# Shaping a minibinder against a DUF86 protein

A phenylalanine on one of the target's helices marked this binding site, with further aromatic side chains nearby and charged ones around them. The target was a DUF86 domain-containing protein from Caldicellulosiruptor, and the binder was a three-helix protein of 67 residues. All structures and effects on binding described here came from computational prediction, not from experiment.

Target sequence: MVKRDVILSKISQLKEYIDFLKEIRNTPKEEYISNKFVYGSAERFLHLAIEAIFDICNHIISDLHLRKPENYKDIFKVLFENNIINKTQFEKFSKMAGFRNILVHDYAKINREMVYEIILNNLNDFEDFIDTISEYI

Starting binder sequence: MTFIEYFKRFEKRMRKNKGDSAVARLFRAAEDYDDDDDDDDDDEEFRKNFDKLFDIVMKQYKEAQKQ

Folding the sequences together gives this model.
């Protein structure tokens, strides 16, 4: 059985991180790019949001006794193979999870601008993930 | 109050801060970071120090919000 209380708690944390990221949209780009405490916070919130997504998925996979994913990219393939998400969702959520590489392995000025663009353009993907999981559980 | 507004107020207090607490040391380490330097070790150290600082400030922020 899926442990709904644990998953709902992590969804609540994820929603909170997304709300903080939305608040950062009020920061002009020039201030965001030049202020290490603003972009550092955005990067941390985004990283925490992606980790919350992985935690949610891993709980579902474990509760349903599905195939153990080989890595974080494989998590959504497991969900897709088991018809929990469709192909469009698989592609969208895999792209979203790929943002992790920007946050873990890359820390140049390019990462700062890429994270800013994610905040402006891609937070809907996180909300779509929340909606998908909330309907499933 | 938003977390970013809270953190900006925290920054102002730390810049006027006379203390030598662990959080004050983390703040100064993060503030001293030069993001124009191509030294990967400096960038990695910044992320570690900033993430620790962030976690402390977030915990304080959430405590304040429970009021």
């Amino acid at each position: 059985m899926v442990k709904r209380d644990v998953i709902l708690s992590k969804i609540s944390q994820l929603k909170e991180y997304i709300d903080f990221l939305k608040e950062i949209r009020n920061t002009p780009k020039e201030e965001y790019i030049s202020n290490k405490f603003v972009y550092g916070s955005a990067e941390r919130f985004l990283h925490l949001a992606i980790e919350a997504i992985f935690d949610i998925c891993n709980h579902i996979i474990s509760d349903l006794h599905l195939r153990k994913p080989e890595n974080y990219k494989d998590i959504f393939k497991v969900l897709f193979e088991n018809n929990i998400i469709n192909k469009t969702q698989f592609e969208k959520f895999s792209k979203m999870a790929g943002f992790r590489n920007i946050l873990v392995h890359d820390y140049a000025k390019i990462n700062r601008e890429m994270v800013y663009e994610i905040i402006l353009n891609n937070l809907n993907d996180f909300e779509d993930f929340i909606d998908t999981i909330s309907e499933y559980i | 109050m938003t977390f970013i507004e809270y953190f900006k107020r925290f920054e102002k207090r730390m810049r006027k801060n006379k203390g030598d607490s662990a959080v004050a040391r983390l703040f100064r380490a993060a503030e001293d970071y030069d993001d124009d330097d191509d030294d990967d070790d400096d960038d990695e150290e910044f992320r570690k120090n900033f993430d620790k600082l962030f976690d402390i400030v977030m915990k304080q922020y959430k405590e304040a919000q429970k009021q």

At the start, binder F7, E11, F27 and F50 surrounded that phenylalanine, target F37, while binder F3, F54, M58 and Y61 covered target F20 and F45. Each variant was made from, and compared with, the best design so far, called the parent sequence.

## 1. E11→R

E11→R was predicted to improve binding. In the binder's first helix, the glutamate had rested against target F37. Arginine kept that contact and added a hydrogen bond to target N35, which may have outweighed the nearby positive charge of target K36. This variant became the parent sequence.

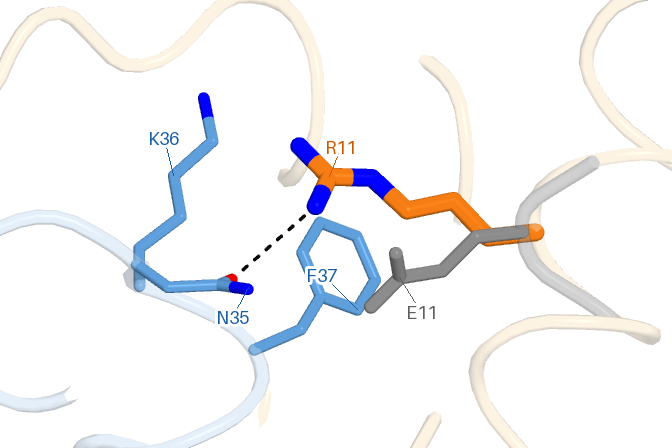
E11→R is shown with target N35, K36 and F37; in the close-ups, old side chains are gray, new ones orange and target residues blue. Each close-up shows one of several predicted models, with close polar atoms joined by dashes; the description keeps to bonds found in a majority of the models.

## 2. T2→R

Relative to the parent sequence, T2→R made the predicted interaction weaker. Both residues, in the binder's opening loop, lay against target E23, and arginine formed no salt bridge despite its opposite charge. The contacts did not explain the decline, and threonine stayed.

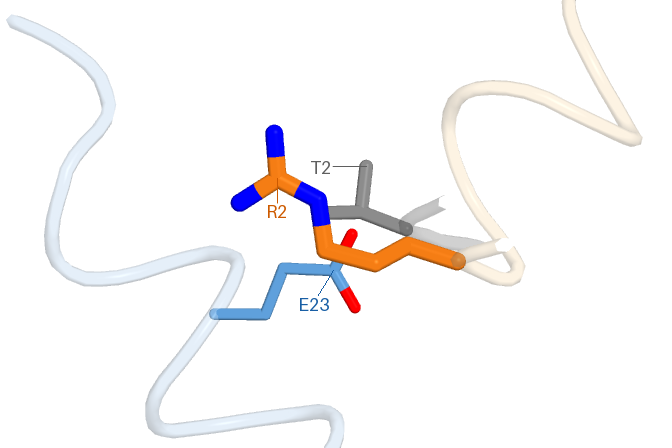
T2→R is shown with target E23.

## 3. I4→L and D35→P

Predicted affinity with I4→L and D35→P was improved. Leucine kept the first helix against target I24, although the backbone hydrogen bond to target E23 was absent. In the loop after the second helix, proline gave up aspartate's hydrogen bond to target Y39 and salt bridge with target R112, only grazing both.

Binder A30 gained contact with target F37, while binder K8 and R11 lost polar links. A stiffer loop may have helped, but neither change was tested alone. Both were carried forward.

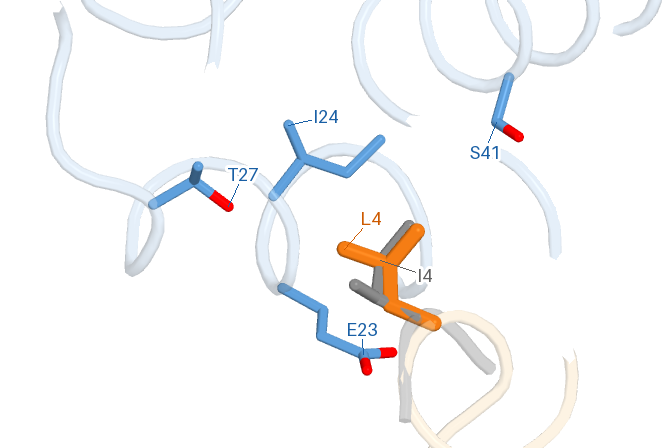
I4→L is shown with target E23, I24, T27 and S41.

## 4. Y33→F

Y33→F was predicted to impair binding. This loop residue hydrogen-bonded to target K36 through its backbone, and did so with or without the ring hydroxyl. Binder R47 even gained contact with target Y107, so the contacts offered no clear cause. The change was set aside.

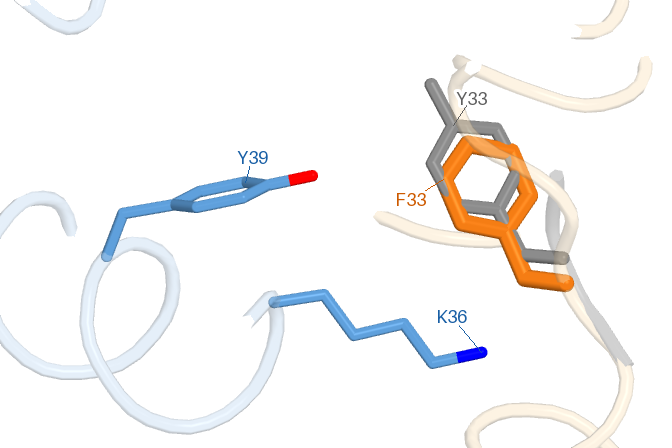
Y33→F is shown with target K36 and Y39.

## 5. D40→E

D40→E left the modelled interaction about as strong as before. Aspartate in the third helix had no lasting contact with the target, and the longer glutamate only brushed target D106, a fellow acid with little to offer it. The parent sequence stood.

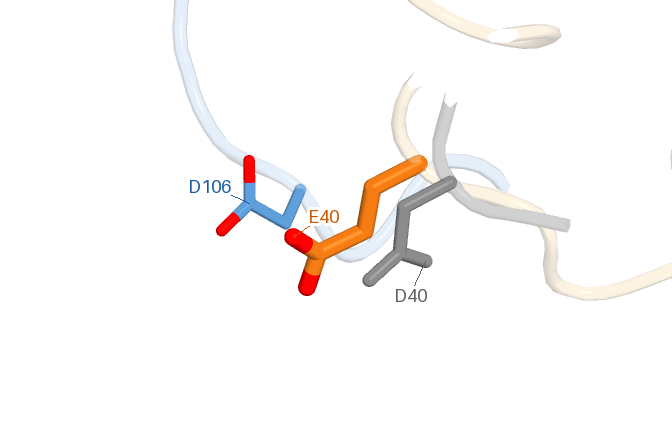
D40→E is shown with target D106.

## 6. R47→L and F50→L

Predicted affinity with R47→L and F50→L was severely compromised, and the model could not place the binder reliably. In the third helix, R47 had made a salt bridge with target E43 and a hydrogen bond to the backbone of target G40. Binder F50 had covered target F37, G40 and S41.

Glycine and serine leave room for a broad ring to lie close to a helix. Leucine could supply neither that ring nor arginine's charge, and either loss may have mattered. The variant was dropped.

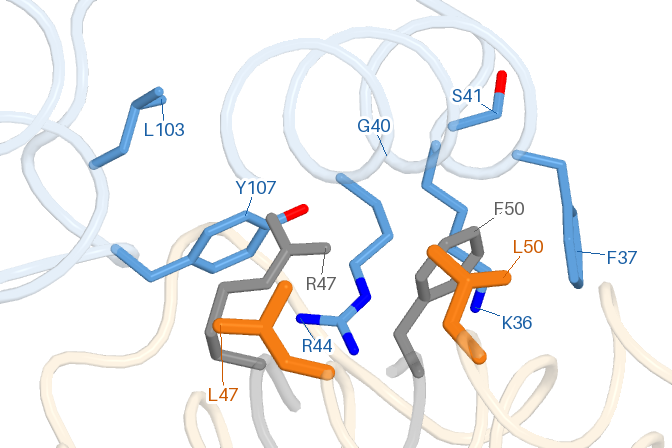
F50→L and R47→L are shown with target K36, F37, G40, S41, R44, L103 and Y107.

## 7. D40→E, D43→I, M58→L and K62→R

Together, D40→E, D43→I, M58→L and K62→R were predicted to improve binding. All lay in the third helix. Isoleucine reached target A108 where aspartate had made no steady contact, and E40 now leaned on target D106 despite their like charges. Leucine preserved methionine's packing on target F20 and F45, and arginine preserved lysine's salt bridge with target E16.

Binder P35 also settled against target K36 and gained a backbone hydrogen bond to target R112. The new nonpolar contact at position 43 was a plausible contributor, though it was not isolated. All four changes entered the parent sequence.

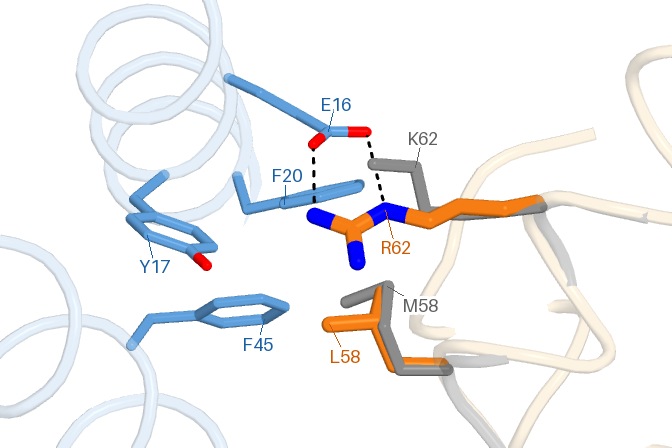
M58→L and K62→R are shown with target E16, Y17, F20 and F45.

## 8. L4→I, F50→Q, L53→H and F54→P

L4→I, F50→Q, L53→H and F54→P made the predicted interaction far weaker, leaving no trustworthy binding geometry. Position 4 returned to its starting residue. Binder F50 and L53 had both packed against target F37, and their replacements were more polar. Proline removed a ring from target S41, R44 and F45 and might also have distorted the third helix. None was kept.

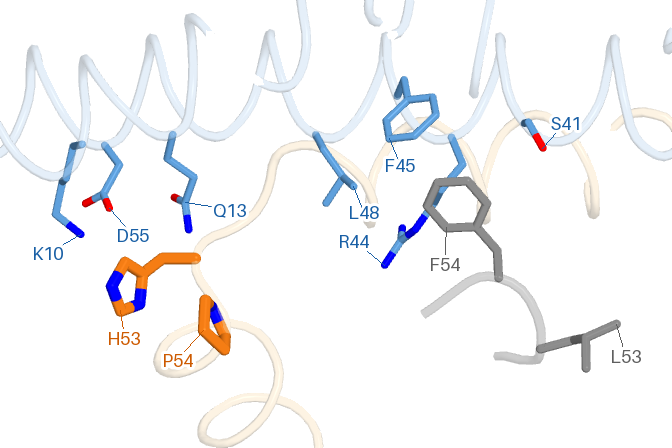
F54→P and L53→H are shown with target K10, Q13, S41, R44, F45, L48 and D55, with the variant laid onto the earlier pose.

## 9. F7→L, Y33→F and E44→R

Computed affinity with F7→L, Y33→F and E44→R was improved. Leucine still met target F37, and position 33 kept its backbone bond to target K36. In the third helix, glutamate had only skimmed target D106, whereas arginine formed a salt bridge with it.

That charge reversal was the most evident explanation, especially as Y33→F alone had been unfavorable in an earlier parent, but it was not tested separately. This variant became the parent sequence.

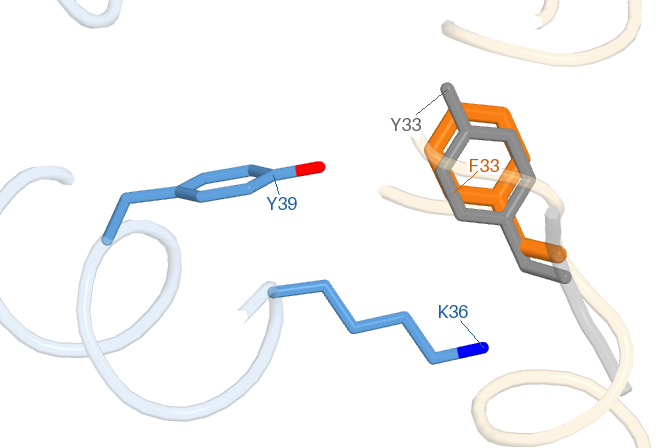
Y33→F is shown with target K36 and Y39.

## 10. L7→V, F50→D, D51→E and D55→A

L7→V, F50→D, D51→E and D55→A were predicted to impair binding severely, and no dependable complex emerged. Valine shortened a side chain touching target F37, and aspartate put a charge where binder F50 had covered that ring. Binder D51 had lain against target R44, and D55 had formed a salt bridge with it that alanine could not. Burying an acid was a likely cost among several. The variant was discarded.

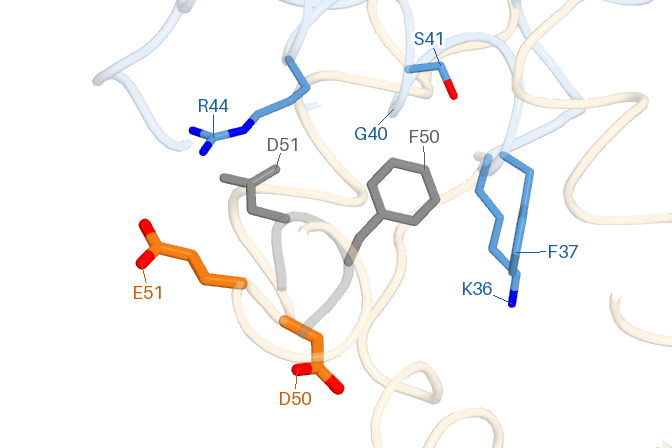
F50→D and D51→E are shown with target K36, F37, G40, S41 and R44, with the variant laid onto the earlier pose.

## 11. R11→W, A30→E, R47→H and F54→I

Against the parent sequence, R11→W, A30→E, R47→H and F54→I made the modelled interaction much weaker. Tryptophan still touched target F37 but lost the hydrogen bond to target N35, and histidine lost the salt bridge with target E43. E30 in the second helix kept its backbone bond to target K36, and I54 kept phenylalanine's partners. The missing polar links may have contributed. No change was retained.

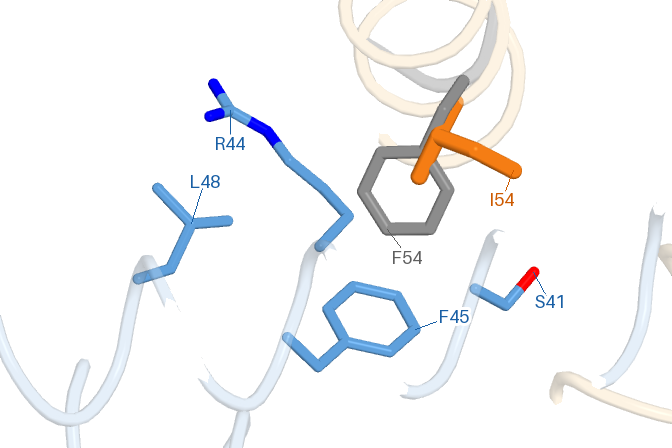
F54→I is shown with target S41, R44, F45 and L48.

## 12. R11→H

Predicted affinity with R11→H was compromised. Histidine stayed against target F37 and avoided the charge conflict with target K36, but made no hydrogen bond to target N35. As with the original glutamate, the shorter side chain seemed to lack the necessary reach. Arginine remained.

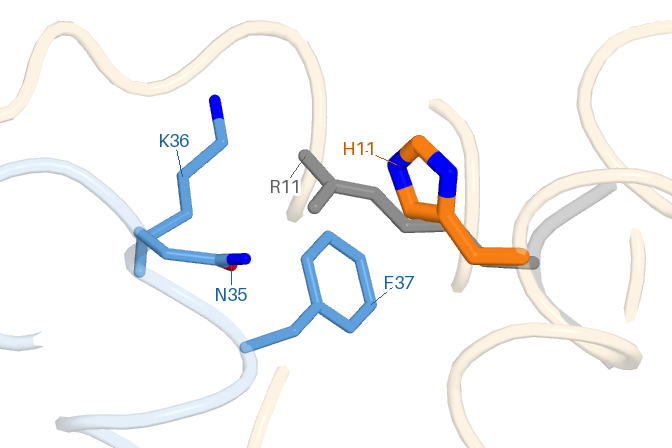
R11→H is shown with target N35, K36 and F37.

## 13. F3→L, E31→I, F33→L and F50→M

F3→L, E31→I, F33→L and F50→M were expected to impair binding greatly. Positions 31 and 33 kept their backbone bonds to target K36. Methionine, however, left target F37, G40 and S41 for K36, and L3 traded target F20 for E16 while still touching F45. The binder's first residues lost their hydrogen bonds to target E23, suggesting that the first helix had shifted. The parent sequence stood.

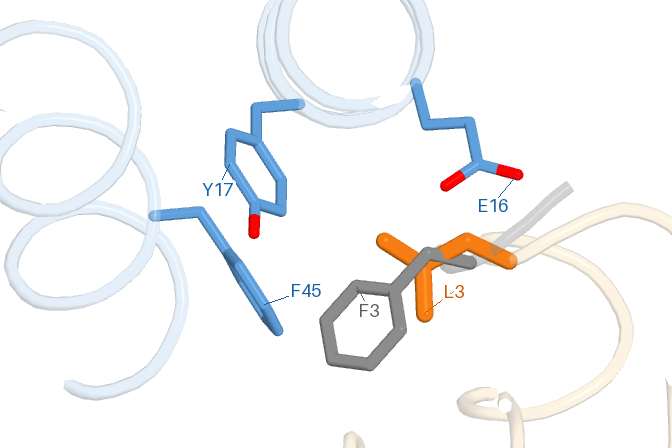
F3→L is shown with target E16, Y17 and F45, with the old binder laid onto the new pose.

## 14. F3→I, L4→A and Y61→F

F3→I, L4→A and Y61→F made the predicted interaction far weaker. Isoleucine still packed on target F20 and F45, but alanine moved from target E23 and I24 to F20, and binder positions 2 to 4 all lost their hydrogen bonds to target E23. In the third helix, F61 left target F20 and only grazed E16. Smaller side chains may have let the binder slip. The variant was dropped.

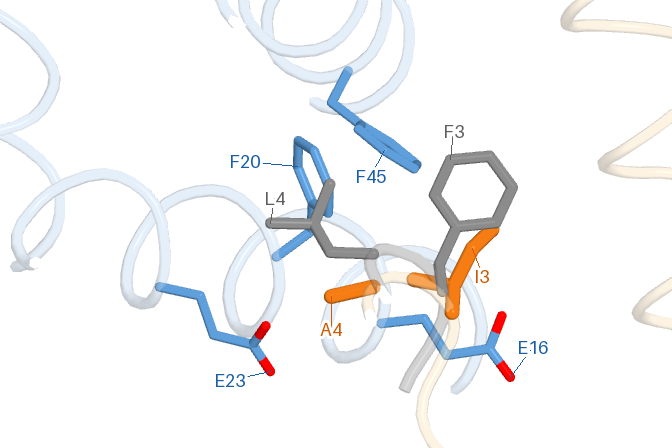
F3→I and L4→A are shown with target E16, F20, E23 and F45, with the old binder laid onto the new pose.

## 15. T2→R

Predicted affinity with T2→R was essentially unaltered in this parent sequence. Threonine now hydrogen-bonded to target E23, whereas arginine merely lay against it, again without a salt bridge. The contacts did not show why the outcome differed from variant 2. Threonine stayed.

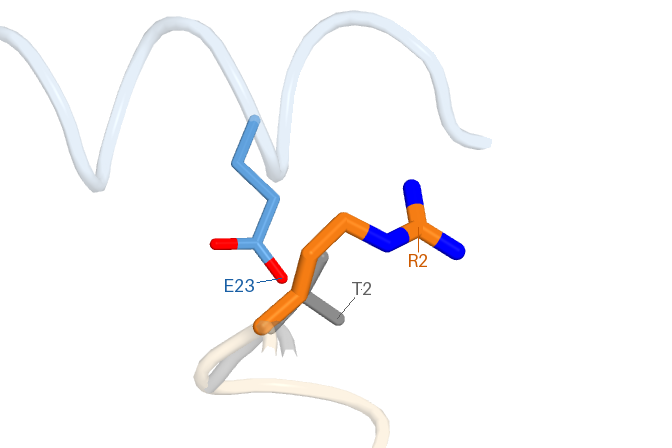
T2→R is shown with target E23.

## 16. R11→V, E40→Y and R47→M

R11→V, E40→Y and R47→M were predicted to impair binding severely. Tyrosine replaced a charge conflict with a hydrogen bond to target D106. However, valine lost the bond to target N35, and methionine abandoned the salt bridge with target E43, only brushing target L103 and H105. Losing both arginines plausibly outweighed any gain, and the variant was not kept.

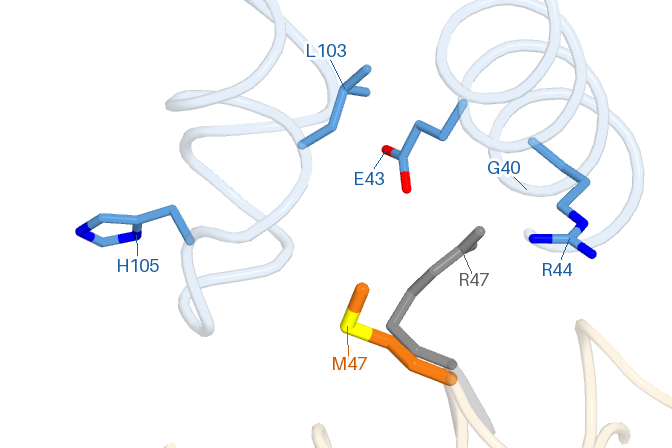
R47→M is shown with target G40, E43, R44, L103 and H105.

## 17. E40→D and F54→L

E40→D and F54→L made the modelled interaction neither clearly stronger nor weaker. Aspartate remained near target D106 without packing on it. Leucine kept phenylalanine's contacts with target S41, R44 and F45, although binder L58 lost touch with target F45. Position 54 thus appeared not to require a ring. The parent sequence was retained.

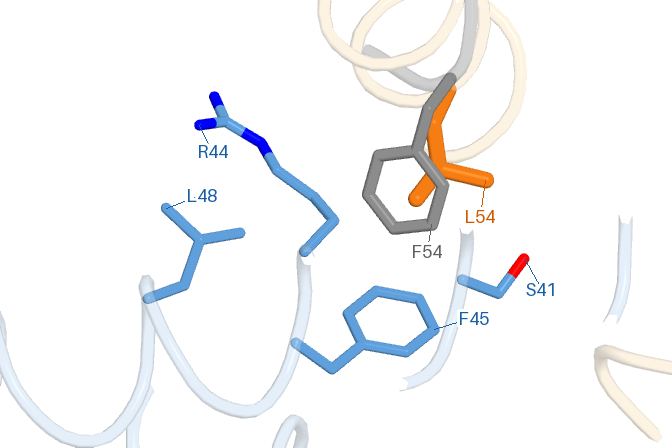
F54→L is shown with target S41, R44, F45 and L48.

## The best design

Variant 9 was the best overall, with far better predicted binding than the start and a confidently modelled interface. It carried I4→L, F7→L, E11→R, Y33→F, D35→P, D40→E, D43→I, E44→R, M58→L and K62→R.

Final binder sequence: MTFLEYLKRFRKRMRKNKGDSAVARLFRAAEDFDPDDDDEDDIREFRKNFDKLFDIVLKQYREAQKQ

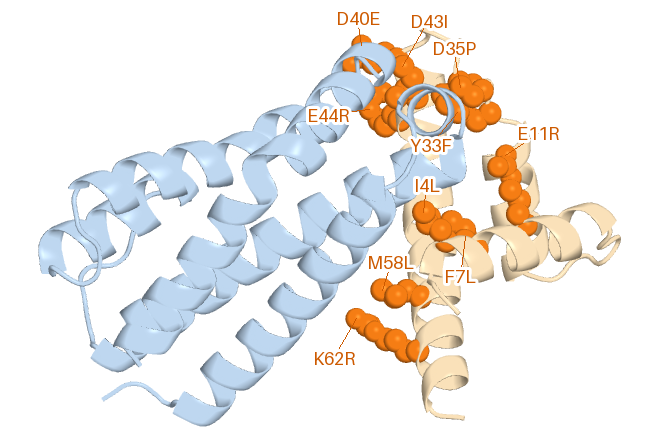
The whole final complex is shown with the target pale blue, the binder pale orange and side chains that differ from the start as orange spheres.

## What the target wanted from a binder

The predictions favored continuous nonpolar cover over target F37, F20 and F45, supplied by binder F3, L7, F27, F50, L53, F54, L58 and Y61, with L4 on target I24. Leucine was acceptable at positions 7, 54 and 58. Every variant that replaced F50 or F3 fared far worse, although always alongside other changes.

Around this core, the predictions favored long, positively charged side chains. Arginine at binder position 11, reaching target N35, had the clearest support from single changes. Binder R47, R44 and R62 paired with target E43, D106 and E16, respectively, while binder D55 paired with target R44. The loop held target K36 largely through backbone bonds, and binder I43 covered target A108.

The predictions argued against polar or smaller residues at binder position 50, proline within the third helix, trimming positions 3 and 4 together, and giving up the arginines at 11 and 47. Placing an opposite charge near target E23 brought no predicted gain when no salt bridge formed.